The surface this nanobody covers on its target, a probable bacterial chorismate pyruvate-lyase, consists of a short helix, the loops on either side of it and some neighbouring strands. All structures and outcomes here come from a structural model, so treat them as plausible predictions that nobody has measured.

Target: MTNWHLATSTMAPWRPWLIHHGSLTRLLSSRFPDFNVRRLRQAFDLPYRDEVAPLGLGGHERALVREVLLRSGSVPLVYAHTVIPSACLRGPWRQLAGLGNQSLGATLFADPRVERFPLAFRRVSRRHPLYLAAAPYLTEPAAALWARRSQFALAGHRLMVTEVFLPSVIRP

Starting nanobody: QVQLVETGGGLVQPGGSLRLSCTASGFSFSKYVMTWYRQAPGKQRELVAVIWVTGGYTNYTDSVRGRFTISRDNTKNMVYLQMNSLKPEDTAVYYCNVANRDSWGQGTQVTVSS

The two are predicted to dock like this:
Amino acid sequence: MTNWHLATSTMAPWRPWLIHHGSLTRLLSSRFPDFNVRRLRQAFDLPYRDEVAPLGLGGHERALVREVLLRSGSVPLVYAHTVIPSACLRGPWRQLAGLGNQSLGATLFADPRVERFPLAFRRVSRRHPLYLAAAPYLTEPAAALWARRSQFALAGHRLMVTEVFLPSVIRP
Amino acid sequence: QVQLVETGGGLVQPGGSLRLSCTASGFSFSKYVMTWYRQAPGKQRELVAVIWVTGGYTNYTDSVRGRFTISRDNTKNMVYLQMNSLKPEDTAVYYCNVANRDSWGQGTQVTVSS
């Protein structure tokens, strides 16, 4: 089983996408026609097991979970899974509860007060919840998918964004 | 225009079995990934099973793996969920769905109660 790790030289051909430090939304919209965001779900729910400790949450603590699909036309490119602790929504991140189909990434990178934490990477196997969440949007099954995640902080309040890259990103 | 109709739900005791069916129309069924989701009272809709276009490839959420089997019949535009060894926590409304589309049927209620 792999864990979340720093960038390695062996992530090709995915590496240029995975290590992109700017807005993924801006990158995708510049590379793919008809870029759009489809909200899949936004609700208070339990985070995934591997998200709890990094966010300092209790084992039964709910957070706002936002899931979106980043697309080119109807072609899925990236599945995104965001965890926003309740304390964030009572404070500096409160506008995120109302995003709808708007890009979270555009919001995060528009505010210079937002602190960005280092990216971490892993391959998620068919048993991982991130794989299961992305699976309906795979045209063909894959043994694993590349995922990246990072935390963002505003006034000391952290949220986590996780992105699972689908094969269409490198095989348009 | 996409229509999904789920049937086969019911009341069953723990350890029992049910087979759900979904009739699909309004799209080229054989070209699309099909899924089952479920939604328990007060909870969010969650993925249960996926069946890909290329036959034999499936995946399941961990809580149902080994107990539930998804299958499809492309000649009848149907997807199925065989549910064995049912538990009270499987109680939910079950929905089939066509991947990458935002259309839902009414679902079918499954209740597992002693």

Numbering runs sequentially along each chain rather than following an antibody scheme. Edits are always in the binder, and the starting sequence is the first working design.

## Candidate 1: position 52

The edit is W to Y at position 52 in CDR2. The tryptophan lies against target A135, L138, E140 and P141 and hydrogen-bonds to the L138 backbone. It would seem that this leaves predicted affinity higher, so it enters the working design.

Tyrosine keeps the loop contacts but bonds to the backbone of helix residue A135, and binder V33 gains contact with target T139. The slimmer ring and its hydroxyl probably fit this junction better.

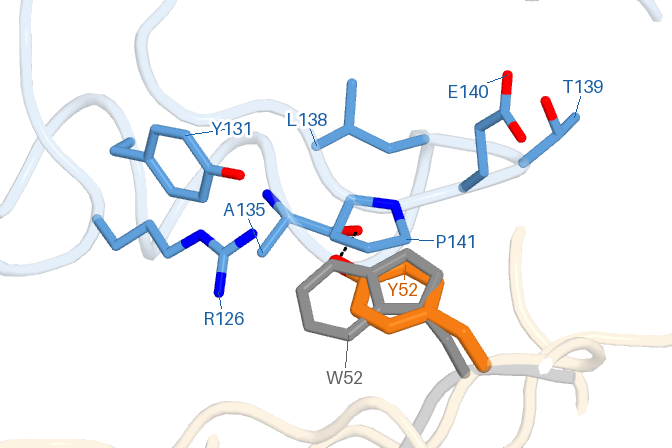
W to Y at position 52 near target A135 and L138, with the old side chain gray, the new orange and target residues blue. These views use one predicted model apiece and draw its polar contacts as dashes; the description keeps to bonds found in a majority of the models.

## Candidate 2: CDR2 and CDR3

This combines V to N at position 50, Y to V at 52, Y to N at 57 and D to T at 102. Y52 sits between helix and loop, Y57 touches target P141, V50 grazes the helix and D102 grazes target R38. For this variant, predicted affinity falls sharply.

The model cannot place it reliably. Losing the ring at 52 is a suspect, but no edit is isolated.

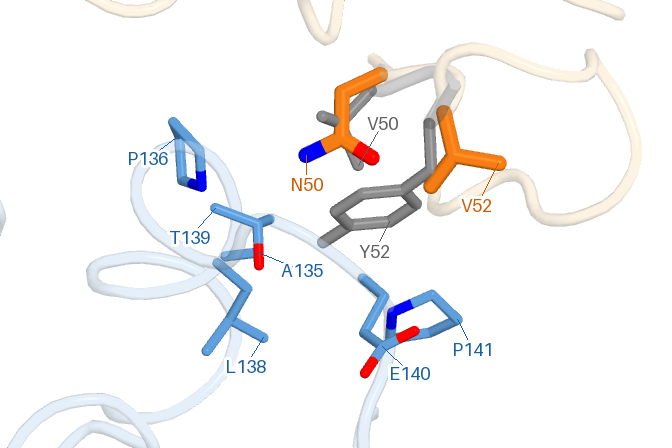
Y to V at 52 and V to N at 50, overlaid on the earlier pose near target A135 and P136.

## Candidate 3: position 52

Y to I at position 52 replaces the ring contacting target A135, L138, E140 and P141. Introduced into this binder, it is predicted to impair binding severely.

No dependable binding arrangement emerges. Hydrophobicity alone appears insufficient, as isoleucine offers neither a flat face nor a side-chain hydrogen bond.

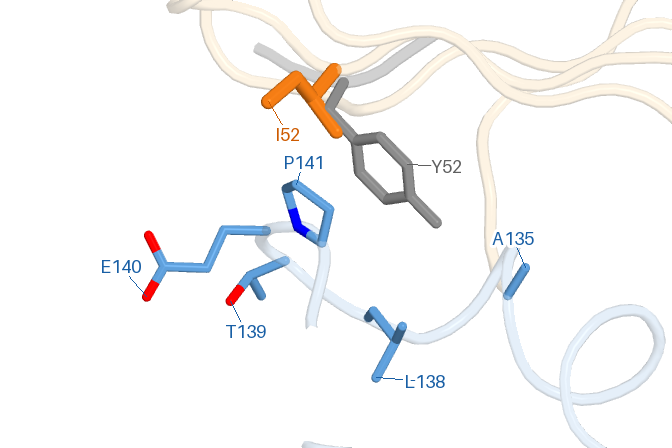
Y to I at 52, overlaid on the earlier pose near target L138 and P141.

## Candidate 4: position 52 and CDR3

Y to S at position 52 comes with A to V at 99, N to M at 100 and R to L at 101. Besides Y52's contacts, this affects A99 on target P136, N100 on S74, P76 and Y137, and R101 skimming R38. Assessed together, the edits give a binder predicted to badly underperform the working design.

Its placement is uncertain. Removing the ring could be enough, leaving the CDR3 edits unjudged.

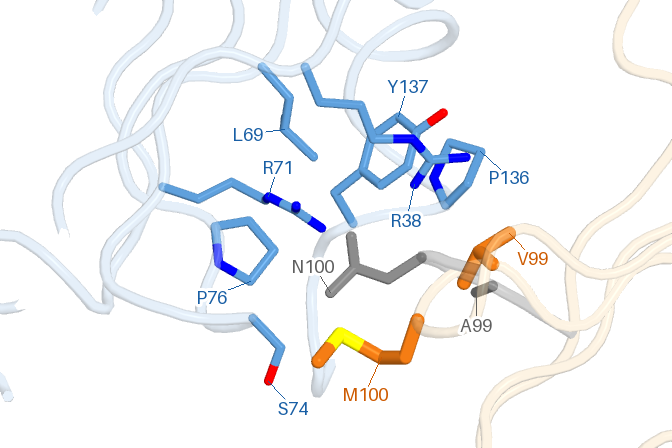
N to M at 100 and A to V at 99, overlaid on the earlier pose near target P136 and Y137.

## Candidate 5: position 35

T to L at position 35 alters a CDR1 residue resting on target P136. What this does to predicted binding is reduce it greatly.

Leucine still touches P136, so the contacts do not explain the drop. It may be too bulky here.

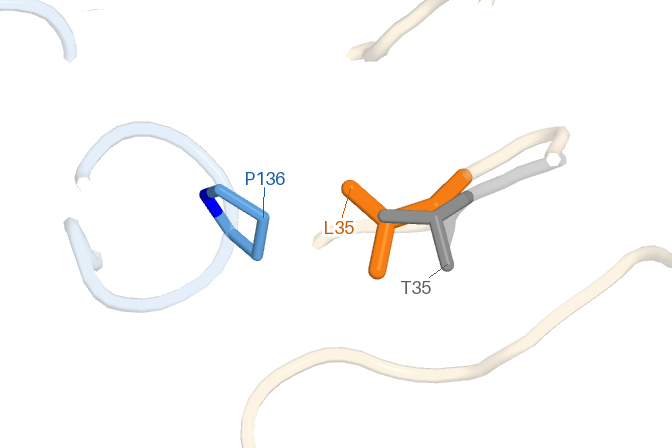
T to L at 35 beside target P136.

## Candidate 6: position 59

N to Q at position 59 lengthens a CDR2 side chain bonded to the target's R126 backbone. The edit weakens predicted binding.

Glutamine keeps that bond and adds contact with target L132. More contact does not help here, perhaps because the longer chain fits under strain.

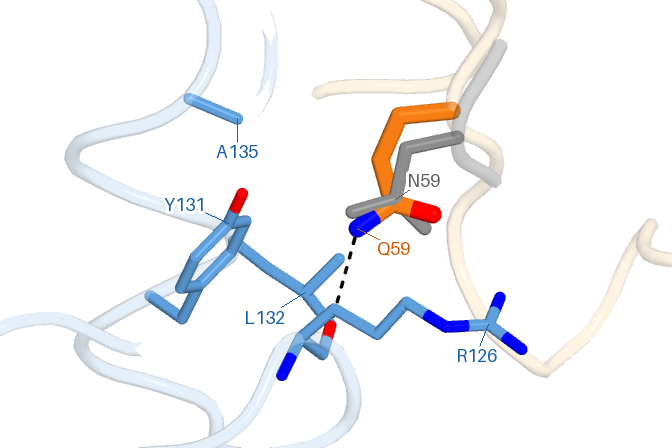
N to Q at 59 near target R126 and L132.

## Candidate 7: position 100

N to E at position 100 replaces a CDR3 residue that bonds to the target's S74 backbone and touches P76 and Y137. It would seem that predicted affinity ends up higher, and the edit is carried forward.

Glutamate only brushes target R38 and S74. The gain may come from elsewhere: binder A99 now makes a backbone hydrogen bond to R38 and touches Y137, while L47 meets target L132.

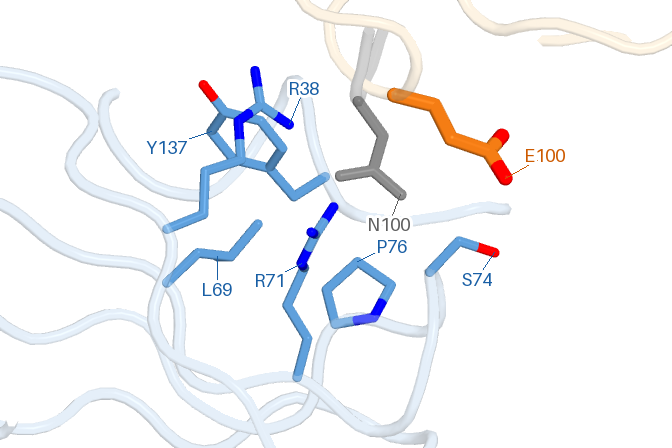
N to E at 100 near target R38, S74 and Y137.

## Candidate 8: all three CDRs

The edits are S to D at position 28, Y to F at 52, V to S at 53 and E to N at 100. S28 and V53 have no lasting contacts, Y52 bonds to target A135 and E100 brushes R38. For this variant, computed affinity falls steeply.

Phenylalanine keeps the packing without the hydrogen bond, and binder D62 loses its salt bridge to target R127. Either loss could matter, as could undoing E100.

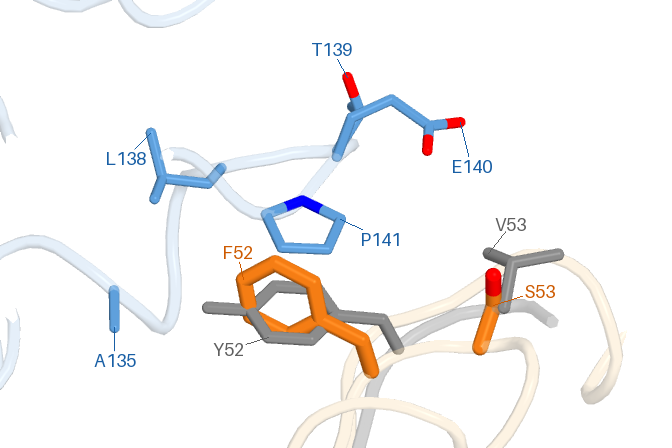
Y to F at 52 and V to S at 53 near target A135 and T139.

## Candidate 9: all three CDRs

Here S to T at position 28 joins V to S at 33, V to G at 53 and E to N at 100. Only V33, near target P136, L138 and T139, and E100 make even light contact. Introduced together, they impair modelled binding heavily.

S33 bonds to the target's L138 backbone, but binder L47 leaves L132. Glycine might loosen CDR2, though the cause is unresolved.

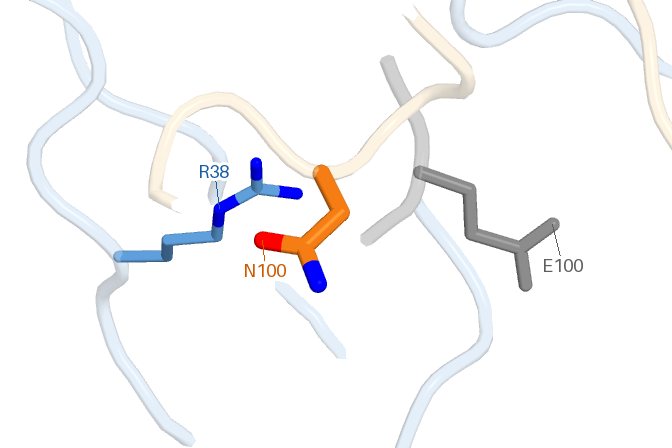
E to N at 100 near target R38, with the old binder overlaid on the new pose.

## Candidate 10: position 50

V to F at position 50 enlarges a CDR2 residue just reaching target A135 and P136. Assessed alone, it is predicted to leave the binder far behind the working design.

The model finds no convincing complex, suggesting there is no room for a ring against the helix.

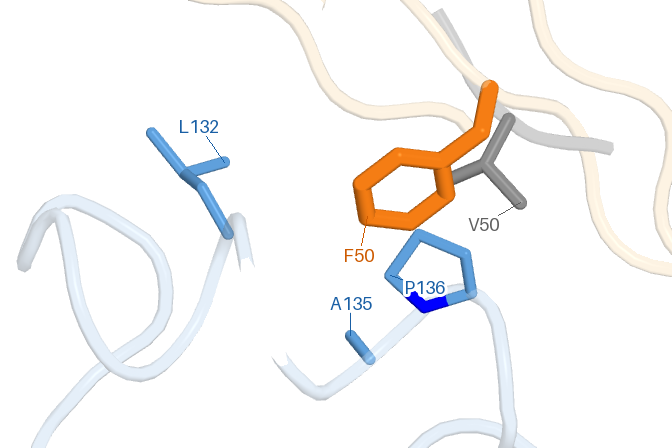
V to F at 50 near target L132, A135 and P136.

## Candidate 11: CDR2 and CDR3

This makes T to S at position 54, Y to D at 57, E to V at 100 and R to L at 101. Y57 touches target P141, E100 brushes R38 and S74, and the others lack steady contacts. What the variant does to predicted binding is improve it, so all four join the working design.

V100 settles against target Y137, D57 still touches P141, and binder N59 reaches L132. Nonpolar contact with Y137 is a plausible contributor, but credit belongs to the set.

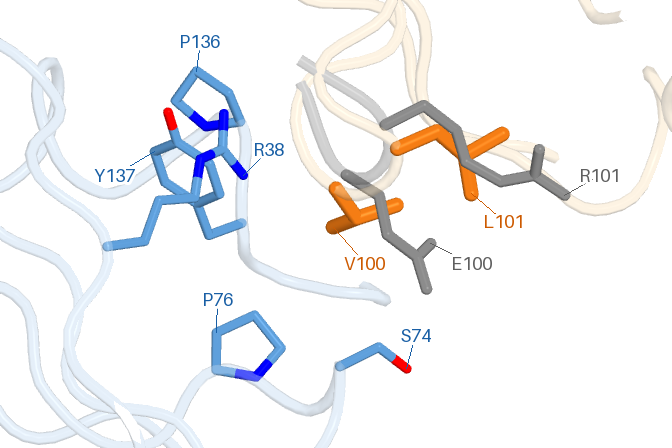
E to V at 100 and R to L at 101 near target P76 and Y137.

## Candidate 12: position 57

D to R at position 57 reverses the charge next to target P141. This leaves predicted binding about unchanged, and D57 stays.

Arginine forms a salt bridge with target E140, while binder N59 loses L132. The bridge may earn little because water competes for both charges.

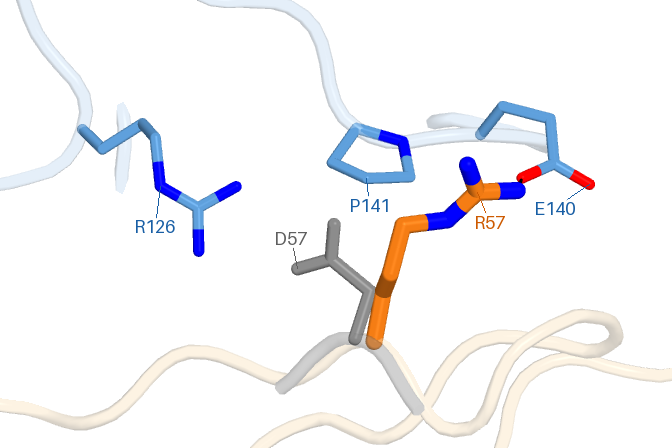
D to R at 57 near target E140 and P141.

## Candidate 13: position 57

D to E at position 57 extends the acid touching target P141. It would seem that predicted affinity remains about where it was, so the edit is not kept.

The contact persists, suggesting length matters little here.

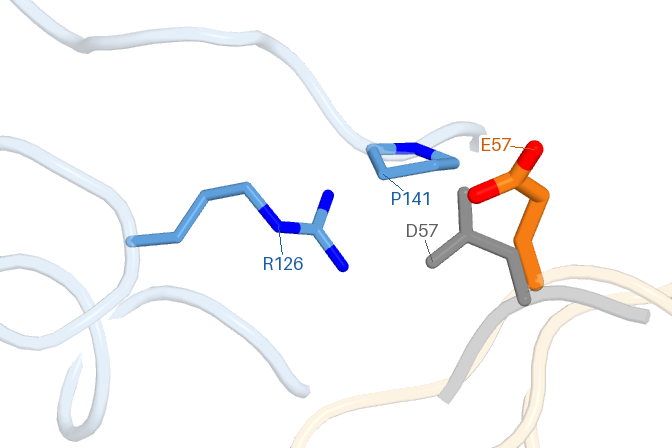
D to E at 57 near target R126 and P141.

## Candidate 14: all three CDRs

The edits are V to W at position 33, T to V at 35, T to Q at 58 and V to E at 100. The old residues meet target T139, P136, R126 and Y137, respectively. For this variant, predicted affinity drops dramatically.

No reliable placement results. Since E100 was accommodated earlier, crowding by tryptophan is a likelier, though unproven, cause.

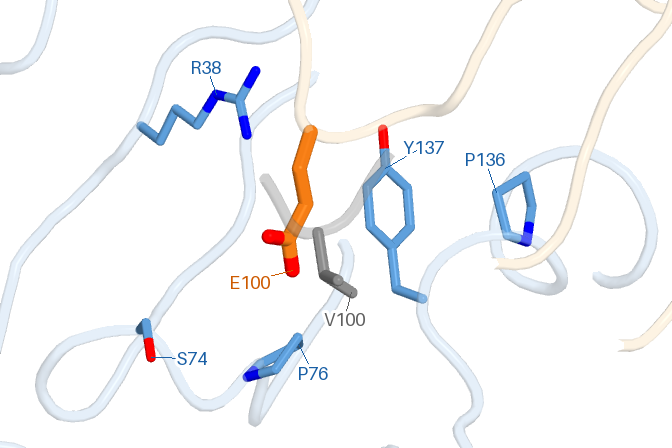
V to E at 100 near target R38 and Y137.

## Candidate 15: position 58

T to M at position 58 changes a CDR2 residue whose backbone bonds to target R126. Introduced here, it has essentially no effect on predicted binding, and T58 stays.

The bond survives, presumably because it does not involve this side chain.

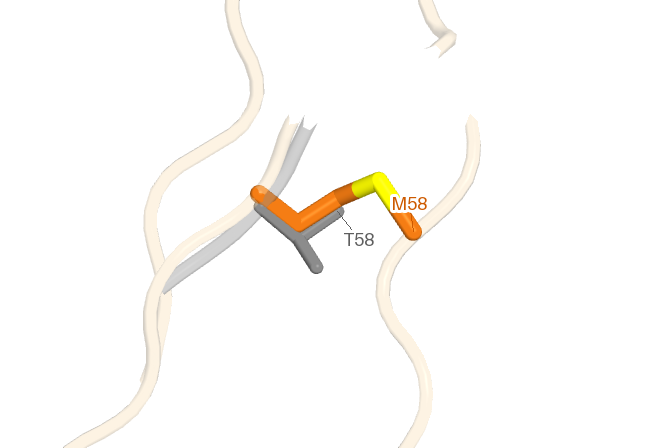
T to M at 58, with no target residue close enough to draw.

## Candidate 16: position 58

T to S at position 58 trims that same R126-bonded residue. Assessed this way, the binder is predicted to perform like the working design, which is retained.

Again the backbone bond holds, so the methyl group looks dispensable.

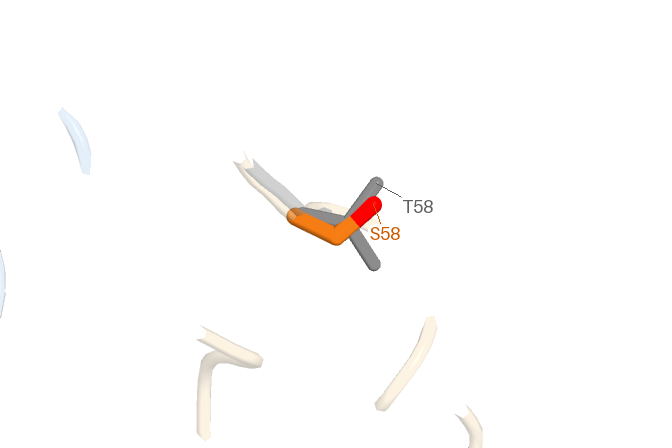
T to S at 58, with no target residue within drawing range.

## Candidate 17: all three CDRs

This combines S to T at position 28, V to T at 33, D to S at 57 and V to N at 100. S28 has no steady partner, and the others touch target T139, P141 and Y137, respectively. What this does to predicted binding is essentially nothing, and the set is dropped.

T33, N100 and binder V53 gain hydrogen bonds to the target backbone at L138, Y137 and T139, while Y52 loses its bond to A135. Gains and losses may cancel.

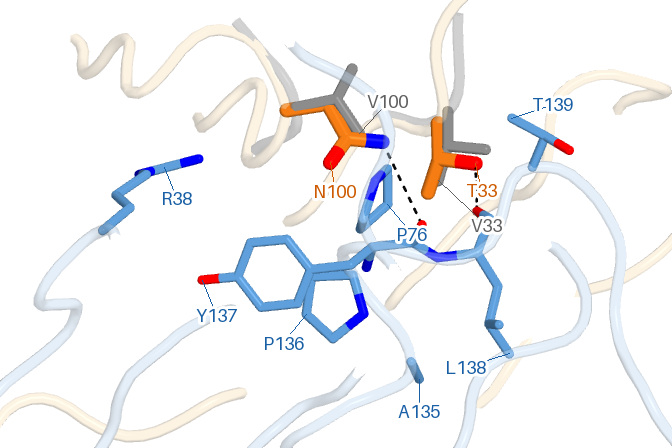
V to N at 100 and V to T at 33 near target Y137 and L138.

## Candidate 18: CDR1 and CDR2

T to P at position 35 comes with D to Y at 57, T to Y at 58 and N to K at 59. T35 touches target P136, D57 touches P141, and T58 and N59 bond to R126. The combination greatly weakens predicted binding.

Positions 57 to 59 all lose steady contact. Lysine may be repelled by target R126 and R127, or proline may distort the binder's strand.

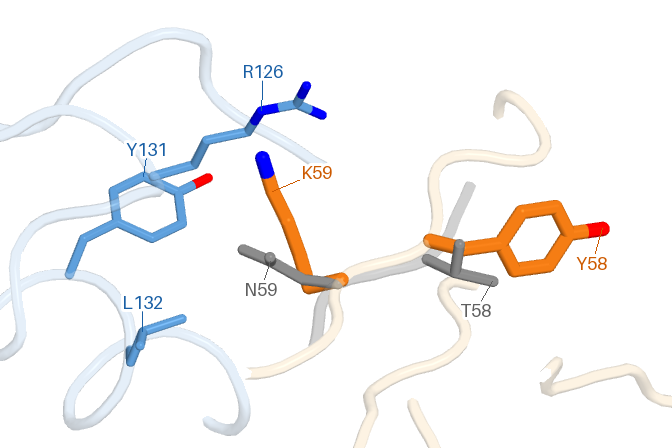
N to K at 59 and T to Y at 58 near target R126 and L132.

## What the target wants

The best design overall is candidate 11, predicted to bind far better than the start. It carries Y52, S54, D57, V100 and L101.

Final nanobody: QVQLVETGGGLVQPGGSLRLSCTASGFSFSKYVMTWYRQAPGKQRELVAVIYVSGGDTNYTDSVRGRFTISRDNTKNMVYLQMNSLKPEDTAVYYCNVAVLDSWGQGTQVTVSS

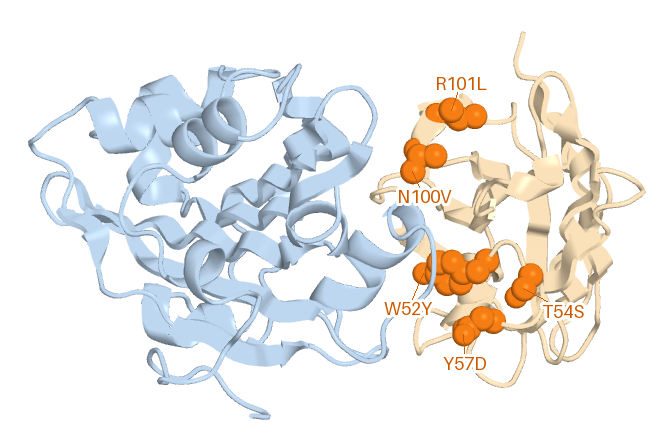
The final complex, target pale blue and binder pale orange, with changed side chains as orange spheres.

The predictions favor an aromatic residue that can hydrogen-bond at binder position 52, preferably tyrosine, where the target's helix meets its L138 to P141 loop. They favor compact T35 and V50 against target P136, and N59 at the R126 backbone. The preferred design also keeps framework L47 on target L132, with salt bridges from D62 to target R127 and D102 to target R38.

In CDR3, A99 and V100 cover target Y137, although polar residues at 100 can work in some combinations. Position 57 accepts either charge, and 58 tolerates methionine or serine. The predictions argue against losing the ring at 52, adding bulk at 35 or 50, or lengthening 59, and an extra contact does not guarantee better modelled binding.